# A nanobody against a DUF4440 domain-containing protein

The target is a DUF4440 domain-containing protein from Actinomycetota, possibly a single domain of it. The site is built from several strands and their neighbouring loops, and the binder is a 125-residue nanobody.

Target sequence: MTAEIELMEERRWQAMIDKDIDALNALLHAQMRYTHSNATVDTKDSYITAIKNKVFDYRNVETKDTEIQLIGENDLGLVNGQALISVLAGGRELTLDCRYTCLWKHTDNGWQFLAWHNTPLPK

Starting nanobody: QVQLVESGGGSVQAGGSLRLSCAASGSTLLRYGLGWFRQAPGKEREGVAALYTGLAESYYADSVKGRFTVSLDNAKNTVYLQMNSLKPEDTALYYCAADERGVLDVDEPDEIDYWGQGTQVTVSA

Backbone model:
């Protein structure tokens, strides 16, 4: 059960890096809310548009201390972890080292990504 | 659409400090790519600093690194450039810039959406 969420996490990160819009449309829940480090919030559509336009050009993700809990009627996957995210932004390769919480929901179309929140680690 | 107004320029002796402000109206700056540029007489406009709020990161040109700090005060919708240990070669017209795409490439000024009118900084020996 948690192995499915681990696989979905890997698929989501890879779709972001590859800018695979079809994969993102399948993986992201219609009601998704993605909260960035600057407290701005994207919906599914605005997030996919940002990926397509390379607002953040994701290059790599390394995760550690990942904890996955199935909650509700085993239809919600709660993930907590740390991520080191490499991004090409404004012609510069930058990194975001953060703790994050995200939520996956099991639907008739499989597991879909519903929510993201992160807090950058102190420098 | 956003309107940017710089202030805080002036004359100062070498070694002094100034803080430039860029107040915005029309839209919140939080989702914009933000940066500062400068242009000395007879020279090309050059990028000085950029703020990547979504990544909690900043960029600084080598000539100003360690001396200048860019920041955003979201409550005042204002970007700042704190300039310390000023040198005569910092003399320039300083511009605030904002980019709707959420990132700002200091090496591609022609692609940037919004500019202030500039504020003069003059550093005497």
């Amino acid at each position: 059960m948690t192995a499915e969420i681990e696989l979905m996490e890997e698929r989501r990160w890879q779709a972001m890096i590859d800018k695979d819009i079809d994969a993102l449309n399948a993986l992201l829940h219609a009601q998704m809310r993605y909260t960035h480090s600057n407290a701005t919030v994207d919906t599914k559509d605005s997030y996919i548009t940002a990926i397509k336009n390379k607002v953040f050009d994701y290059r790599n993700v390394e995760t550690k201390d990942t904890e996955i809990q199935l909650i509700g009627e085993n239809d919600l996957g709660l993930v907590n972890g740390q991520a080191l995210i490499s991004v090409l932004a404004g012609g510069r390769e930058l990194t975001l080292d953060c703790r994050y919480t995200c939520l996956w929901k099991h639907t008739d179309n499989g597991w879909q990504f519903l929510a993201w929140h992160n807090t950058p680690l102190p420098k | 659409q956003v309107q940017l107004v710089e202030s805080g320029g002036g004359s100062v002796q070498a070694g002094g400090s100034l803080r430039l402000s860029c107040a915005a109206s029309g839209s919140t700056l939080l989702r914009y790519g933000l940066g500062w540029f400068r242009q000395a007489p007879g020279k090309e406009r050059e990028g000085v600093a950029a703020l990547y709020t979504g990544l909690a990161e900043s960029y600084y040109a080598d000539s100003v690194k360690g001396r200048f700090t860019v920041s955003l005060d979201n409550a005042k919708n204002t970007v700042y450039l704190q300039m310390n240990s000023l040198k005569p070669e910092d003399t320039a017209l300083y511009y605030c810039a904002a980019d709707e795409r959420g990132v700002l490439d200091v090496d591609e000024p022609d692609e940037i959406d919004y500019w202030g009118q500039g504020t003069q900084v003059t550093v005497s020996a």

Numbering runs sequentially along each chain and follows no antibody scheme. Residues belong to the binder unless marked as the target's. All structures and outcomes here are computed predictions, and none has been tested at the bench.

In the starting model, CDR1 lies against target N38 and T40 to D42. CDR2 reaches from target N38 across F56, V87 and L94, while CDR3 meets the target loops around V55 and G90. Each variant is made from, and compared with, the working design, meaning the best one so far.

## CDR1 and CDR3 at the target's strands and loops

In the R31N/G102T variant, the predicted interaction with the target is greatly weakened. R31 packs against target T40, hydrogen-bonds to the backbone of target V41 and forms a salt bridge with target D42, while G102 only grazes target V55. The variant cannot be placed reliably. Short, neutral asparagine cannot keep the salt bridge, a plausible cost, though threonine may also disturb CDR3.

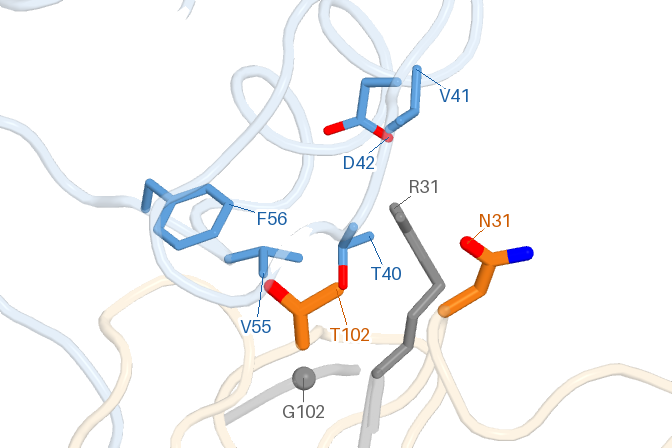
R31N/G102T near target T40, V41, D42 and V55, with old side chains gray, new ones orange and target residues blue. These views use one predicted model apiece and draw its polar contacts as dashes; a bond that most other predictions lack is treated as absent in the text.

Predicted binding after V106W is worse than that of the working design. V106 makes only glancing contact with target R92. The modelled placement of the variant is uncertain, so contacts cannot explain the decline.

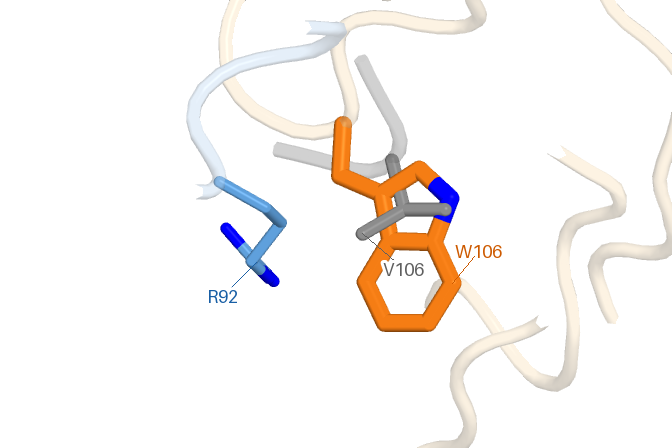
V106W beside target R92, with the variant laid onto the earlier design's pose.

With L30S/V103L applied, binding is expected to be sharply reduced. L30 rests on target T40 and bonds through its backbone to target N38, and V103 nestles among target V55, F56, A89 and G90. No dependable complex emerges, so the effects of shrinking one side chain and enlarging the other cannot be separated.

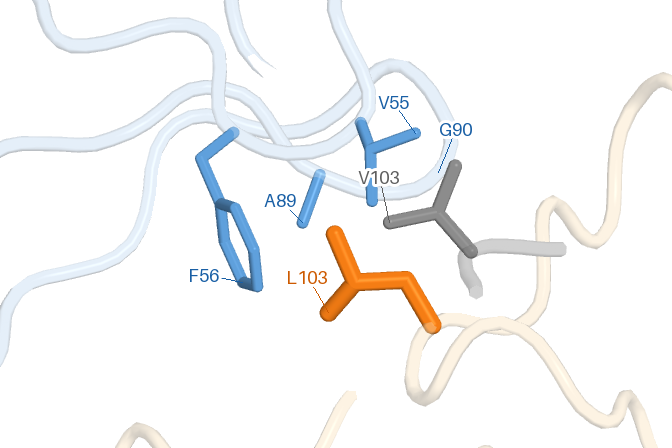
V103L among target V55, F56, A89 and G90.

## CDR2 and its neighbours around target H36 to N38

Setting G54V/V106W against the working design gives the variant a large predicted advantage. G54 hardly engages the target, whereas V54 packs against target H36 and F56 and makes backbone-to-backbone hydrogen bonds with target S37 and N38. W106 now lies against target R92. Nearby, Y52 gains a hydrogen bond to the backbone of target V55 and contact with target V87, T53 trades its earlier contacts with target N38 for a backbone bond, and L55 leaves target F56.

Since V106W alone is unfavorable, the gain probably depends on valine filling space that glycine leaves empty, though the two mutations may cooperate. Both are carried forward.

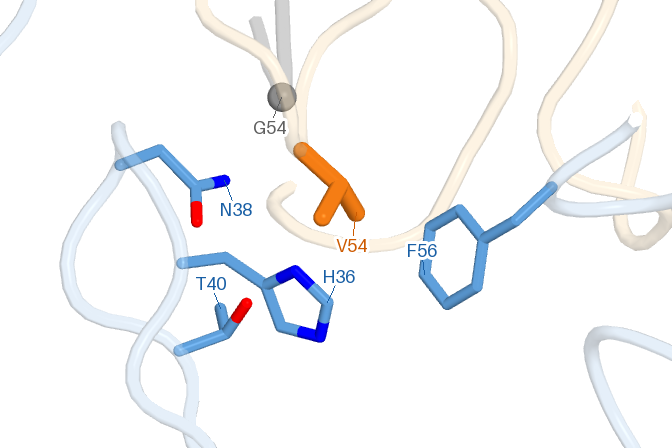
G54V beside target H36, N38, T40 and F56.

L30R/V54E strongly disfavors binding in the model. R30 keeps the contacts of leucine. E54 still touches target H36 and F56 and adds a hydrogen bond to target T40, but it brings a negative charge close to target D42. Backbone bonds from position 54 to target N38 and from L55 to target S37 disappear. Repulsion and these losses may outweigh a salt bridge gained between D107 and target R92, although R30 could contribute.

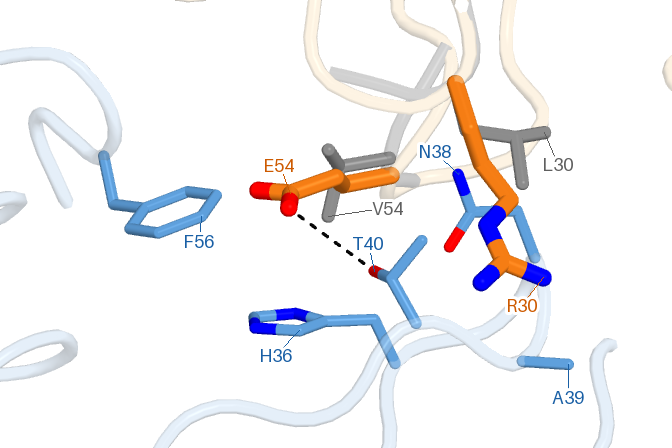
L30R/V54E near target H36, N38, T40 and F56.

The modelled grip of the T53I/D105E variant loosens greatly. In the working design, T53 bonds through its backbone to target N38, and D105 sits against target G90. Both replacements are larger, but without a trustworthy structure, crowding is only a guess.

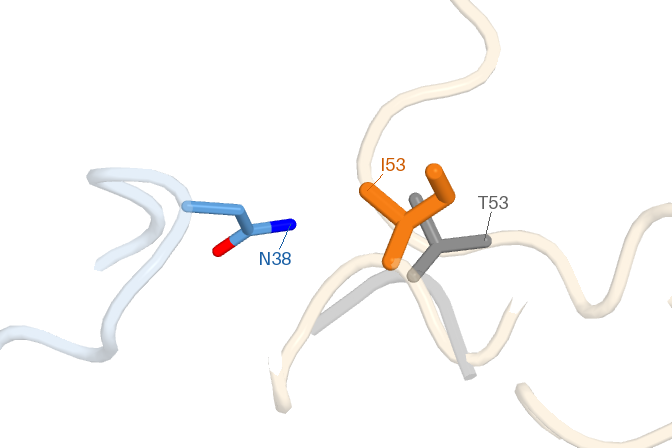
T53I beside target N38.

In the T53V variant, the computed interaction is weakened. The backbone bond to target N38 survives, so the contacts offer no explanation. Valine has nearly the shape of threonine but lacks its hydroxyl, suggesting that polarity is useful here.

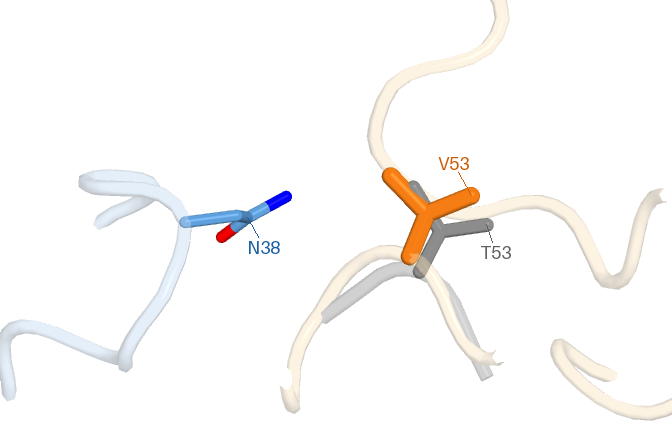
T53V next to target N38.

## The surface around target V55, V87 and L94

Binding after Y52W is predicted to fall below that of the working design. Tryptophan keeps the packing against target V87, A89 and L94 and adds target F56, but it loses the hydrogen bond to the backbone of target V55. Extra nonpolar surface apparently does not repay that loss.

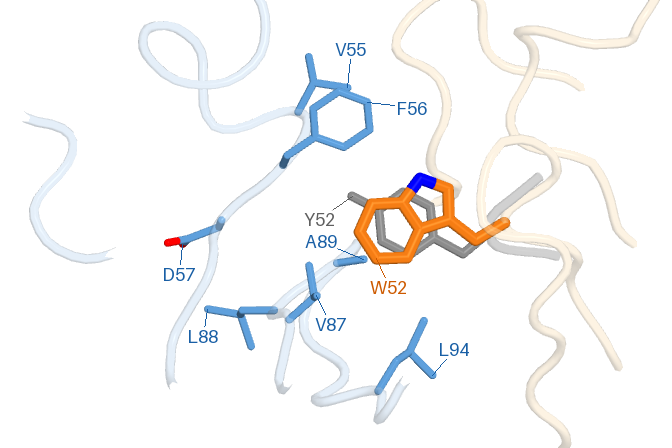
Y52W among target V55, F56, V87, A89 and L94.

With L55R/G102S applied, expected binding is much reduced. L55 packs against target V87 and makes a backbone bond to target S37, while G102 just brushes target V55. The variant has no convincing bound arrangement. A charged arginine may suit this nonpolar spot poorly, but the loss of glycine could matter too.

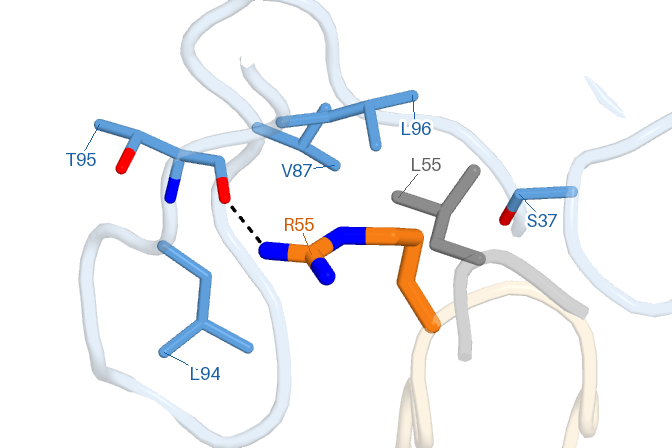
L55R near target S37, V87, L94 and L96.

Between Y59E/R101I and the working design, the predicted advantage goes to the working design. Y59 lies against target R92 and L94, and glutamate keeps only the first contact. Position 101 scarcely reaches target V55 with either side chain. L55 gains target F56, but Y52 loses its bond to target V55 and its packing against target V87. The ring at 59 may therefore both cover the target and support Y52.

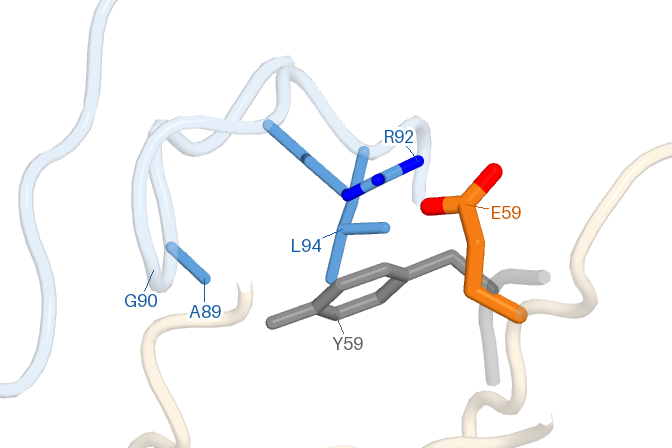
Y59E near target A89, G90, R92 and L94.

Within CDR2, Y52M/V54Y is predicted to disfavor binding heavily. M52 retains target A89 and L94 but gives up target V55 and V87. Y54 adds contact with target V55 while losing the backbone bond to target N38. L55 exchanges its bond to target S37 for packing against target L96, and V103 leaves target A89. The lost hydrogen bonds suggest a poorly seated loop, for which either mutation could be responsible.

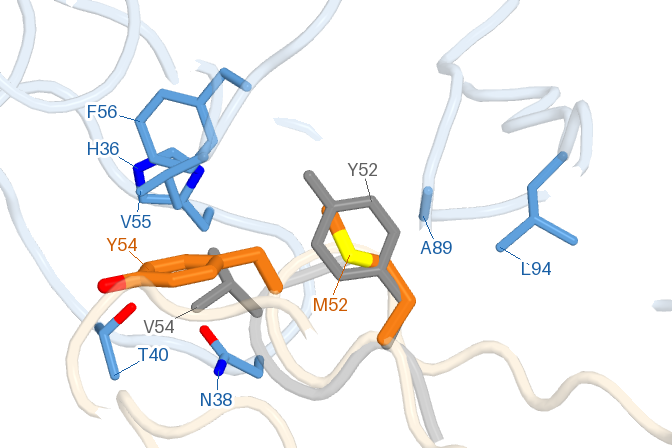
Y52M/V54Y among target H36, N38, V55, F56, A89 and L94.

## The region around target S37 and D42

The computed grip of the R31Q/A56R variant loosens markedly. R31 bonds to the backbone of target V41 and pairs with target D42, whereas A56 only skims target S37. The variant's position is unresolved. Removing the salt bridge is again a plausible cause, but so is introducing a long, charged side chain at 56.

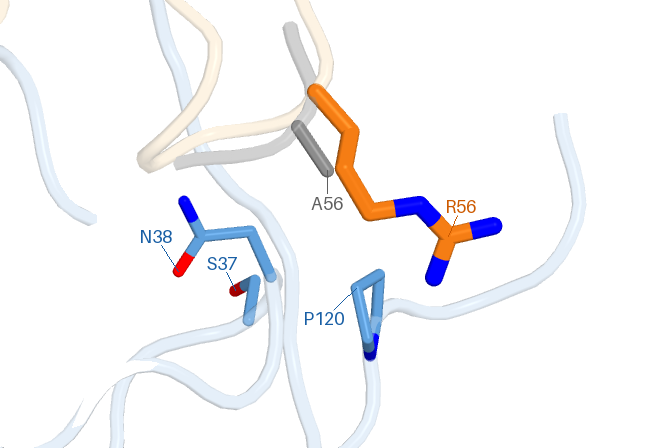
A56R near target S37, N38 and P120.

In the Y52I/V54R variant, the modelled interaction is far weaker. R54 preserves the contacts of valine and adds a salt bridge to target D42. L55 also gains target F56, and Y59 bonds to the backbone of target G90. I52, however, loses the bond to target V55 and the contact with target V87. Those losses, or the cost of accommodating arginine, may outweigh the additions.

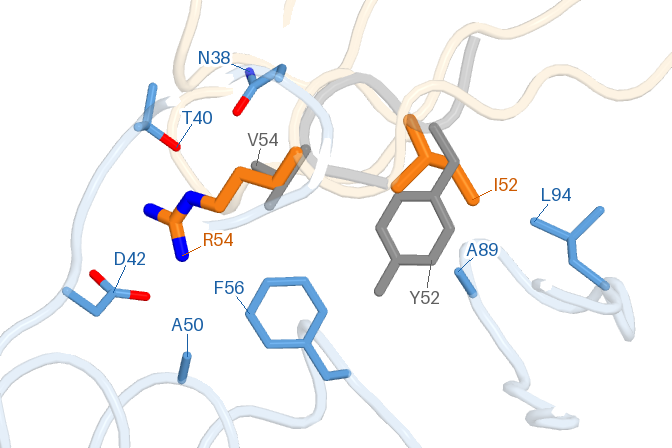
Y52I/V54R near target N38, D42, F56, A89 and L94.

Predicted binding after A56V/V103Y is better than that of the working design. V56 packs against target S37 and N38, where alanine makes little contact, and Y103 rests on target A89 as valine does. L55 gains target F56, although both V54 and L55 lose backbone bonds to target S37. Fuller packing at 56 is a reasonable explanation, but neither mutation is tested alone. Both join the working design.

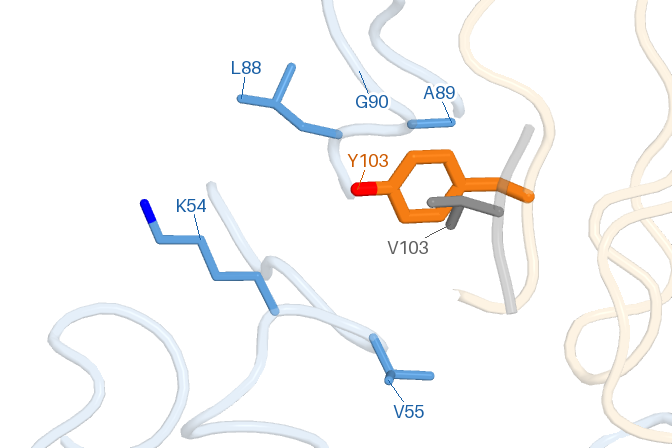
V103Y near target K54, V55, L88, A89 and G90.

## The target strands bearing L94 and T40

With E57L applied, binding is expected to be enhanced. E57 forms a salt bridge with target K123, whereas leucine lies along target L94, T95 and L96. A charge pair with a terminal lysine may be worth little in water, so covering this largely nonpolar stretch plausibly pays more. E57L is carried forward.

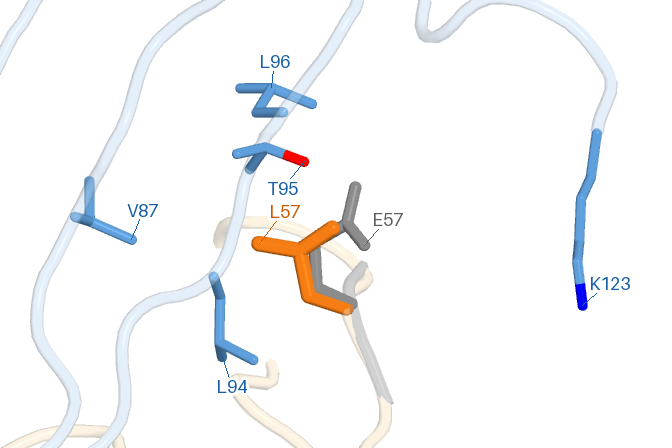
E57L with target V87, L94, T95, L96 and K123.

Comparing T53V/V54R with the working design leaves the predicted advantage with the latter. V53 keeps its backbone bond to target N38. R54 adds packing against target N38 and T40, a backbone bond with target S37 and a salt bridge with target D42. Y103 gains target G90 while Y52 loses target V87. T53V is unfavorable alone in an earlier design, so arginine need not be at fault, but its extra contacts do not rescue the pair.

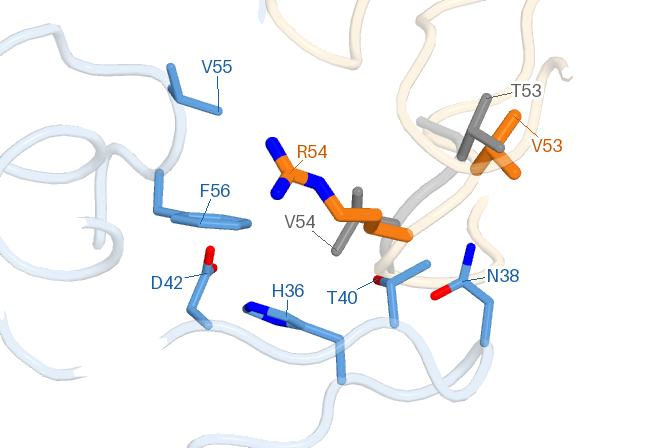
T53V/V54R near target H36, N38, T40, D42 and F56.

L30S in CDR1 has a roughly neutral influence on predicted binding. Serine keeps the backbone bond to target N38 and gives up the packing against target T40, which therefore seems dispensable. This casts suspicion on V103L in the earlier L30S/V103L pair, although the surrounding design differs. The working design retains L30.

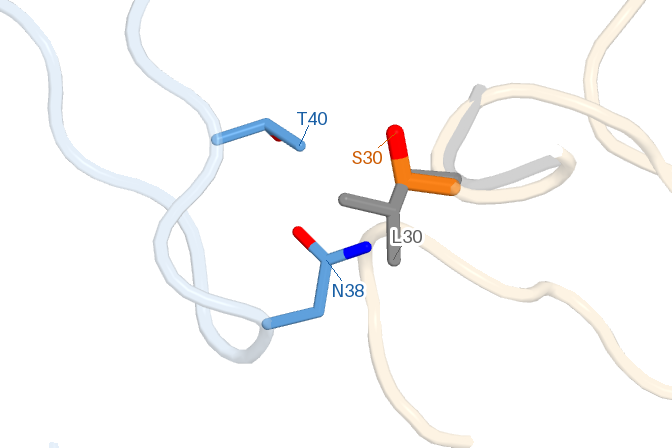
L30S beside target N38 and T40.

## The interface as a whole

The best design carries G54V/A56V/E57L/V103Y/V106W. Its predicted binding is far better than that of the starting nanobody, and its interface is modelled with confidence.

Final nanobody: QVQLVESGGGSVQAGGSLRLSCAASGSTLLRYGLGWFRQAPGKEREGVAALYTVLVLSYYADSVKGRFTVSLDNAKNTVYLQMNSLKPEDTALYYCAADERGYLDWDEPDEIDYWGQGTQVTVSA

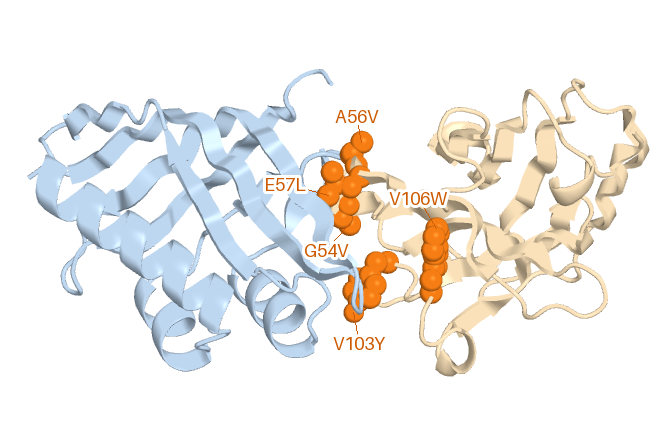
The final complex, with the target pale blue, the binder pale orange and side chains that differ from the start as orange spheres.

The predictions favor an interface carried by CDR2. They prefer tyrosine at 52, combining packing with a hydrogen bond, and threonine at 53. A run of aliphatic side chains follows: V54 against target H36 and F56, L55 against target F56 and V87, V56 against target S37 and N38, and L57 along target L94 to L96. Around this core, R31 supplies a positive charge for target D42, aromatic Y59 and W106 cover target R92, and Y103 meets target A89. Position 30 accepts leucine or serine.

The clearest changes to avoid are tryptophan at 52 and valine at 53. On evidence from paired mutations only, the predictions also discourage removing R31, replacing G102, placing an acidic or bulky residue at 54, and putting a charge at 55 or 59. Overall, they favor well-fitted nonpolar packing beside the hydrogen bonds to target N38 and V55, and an added salt bridge is no guarantee of improvement.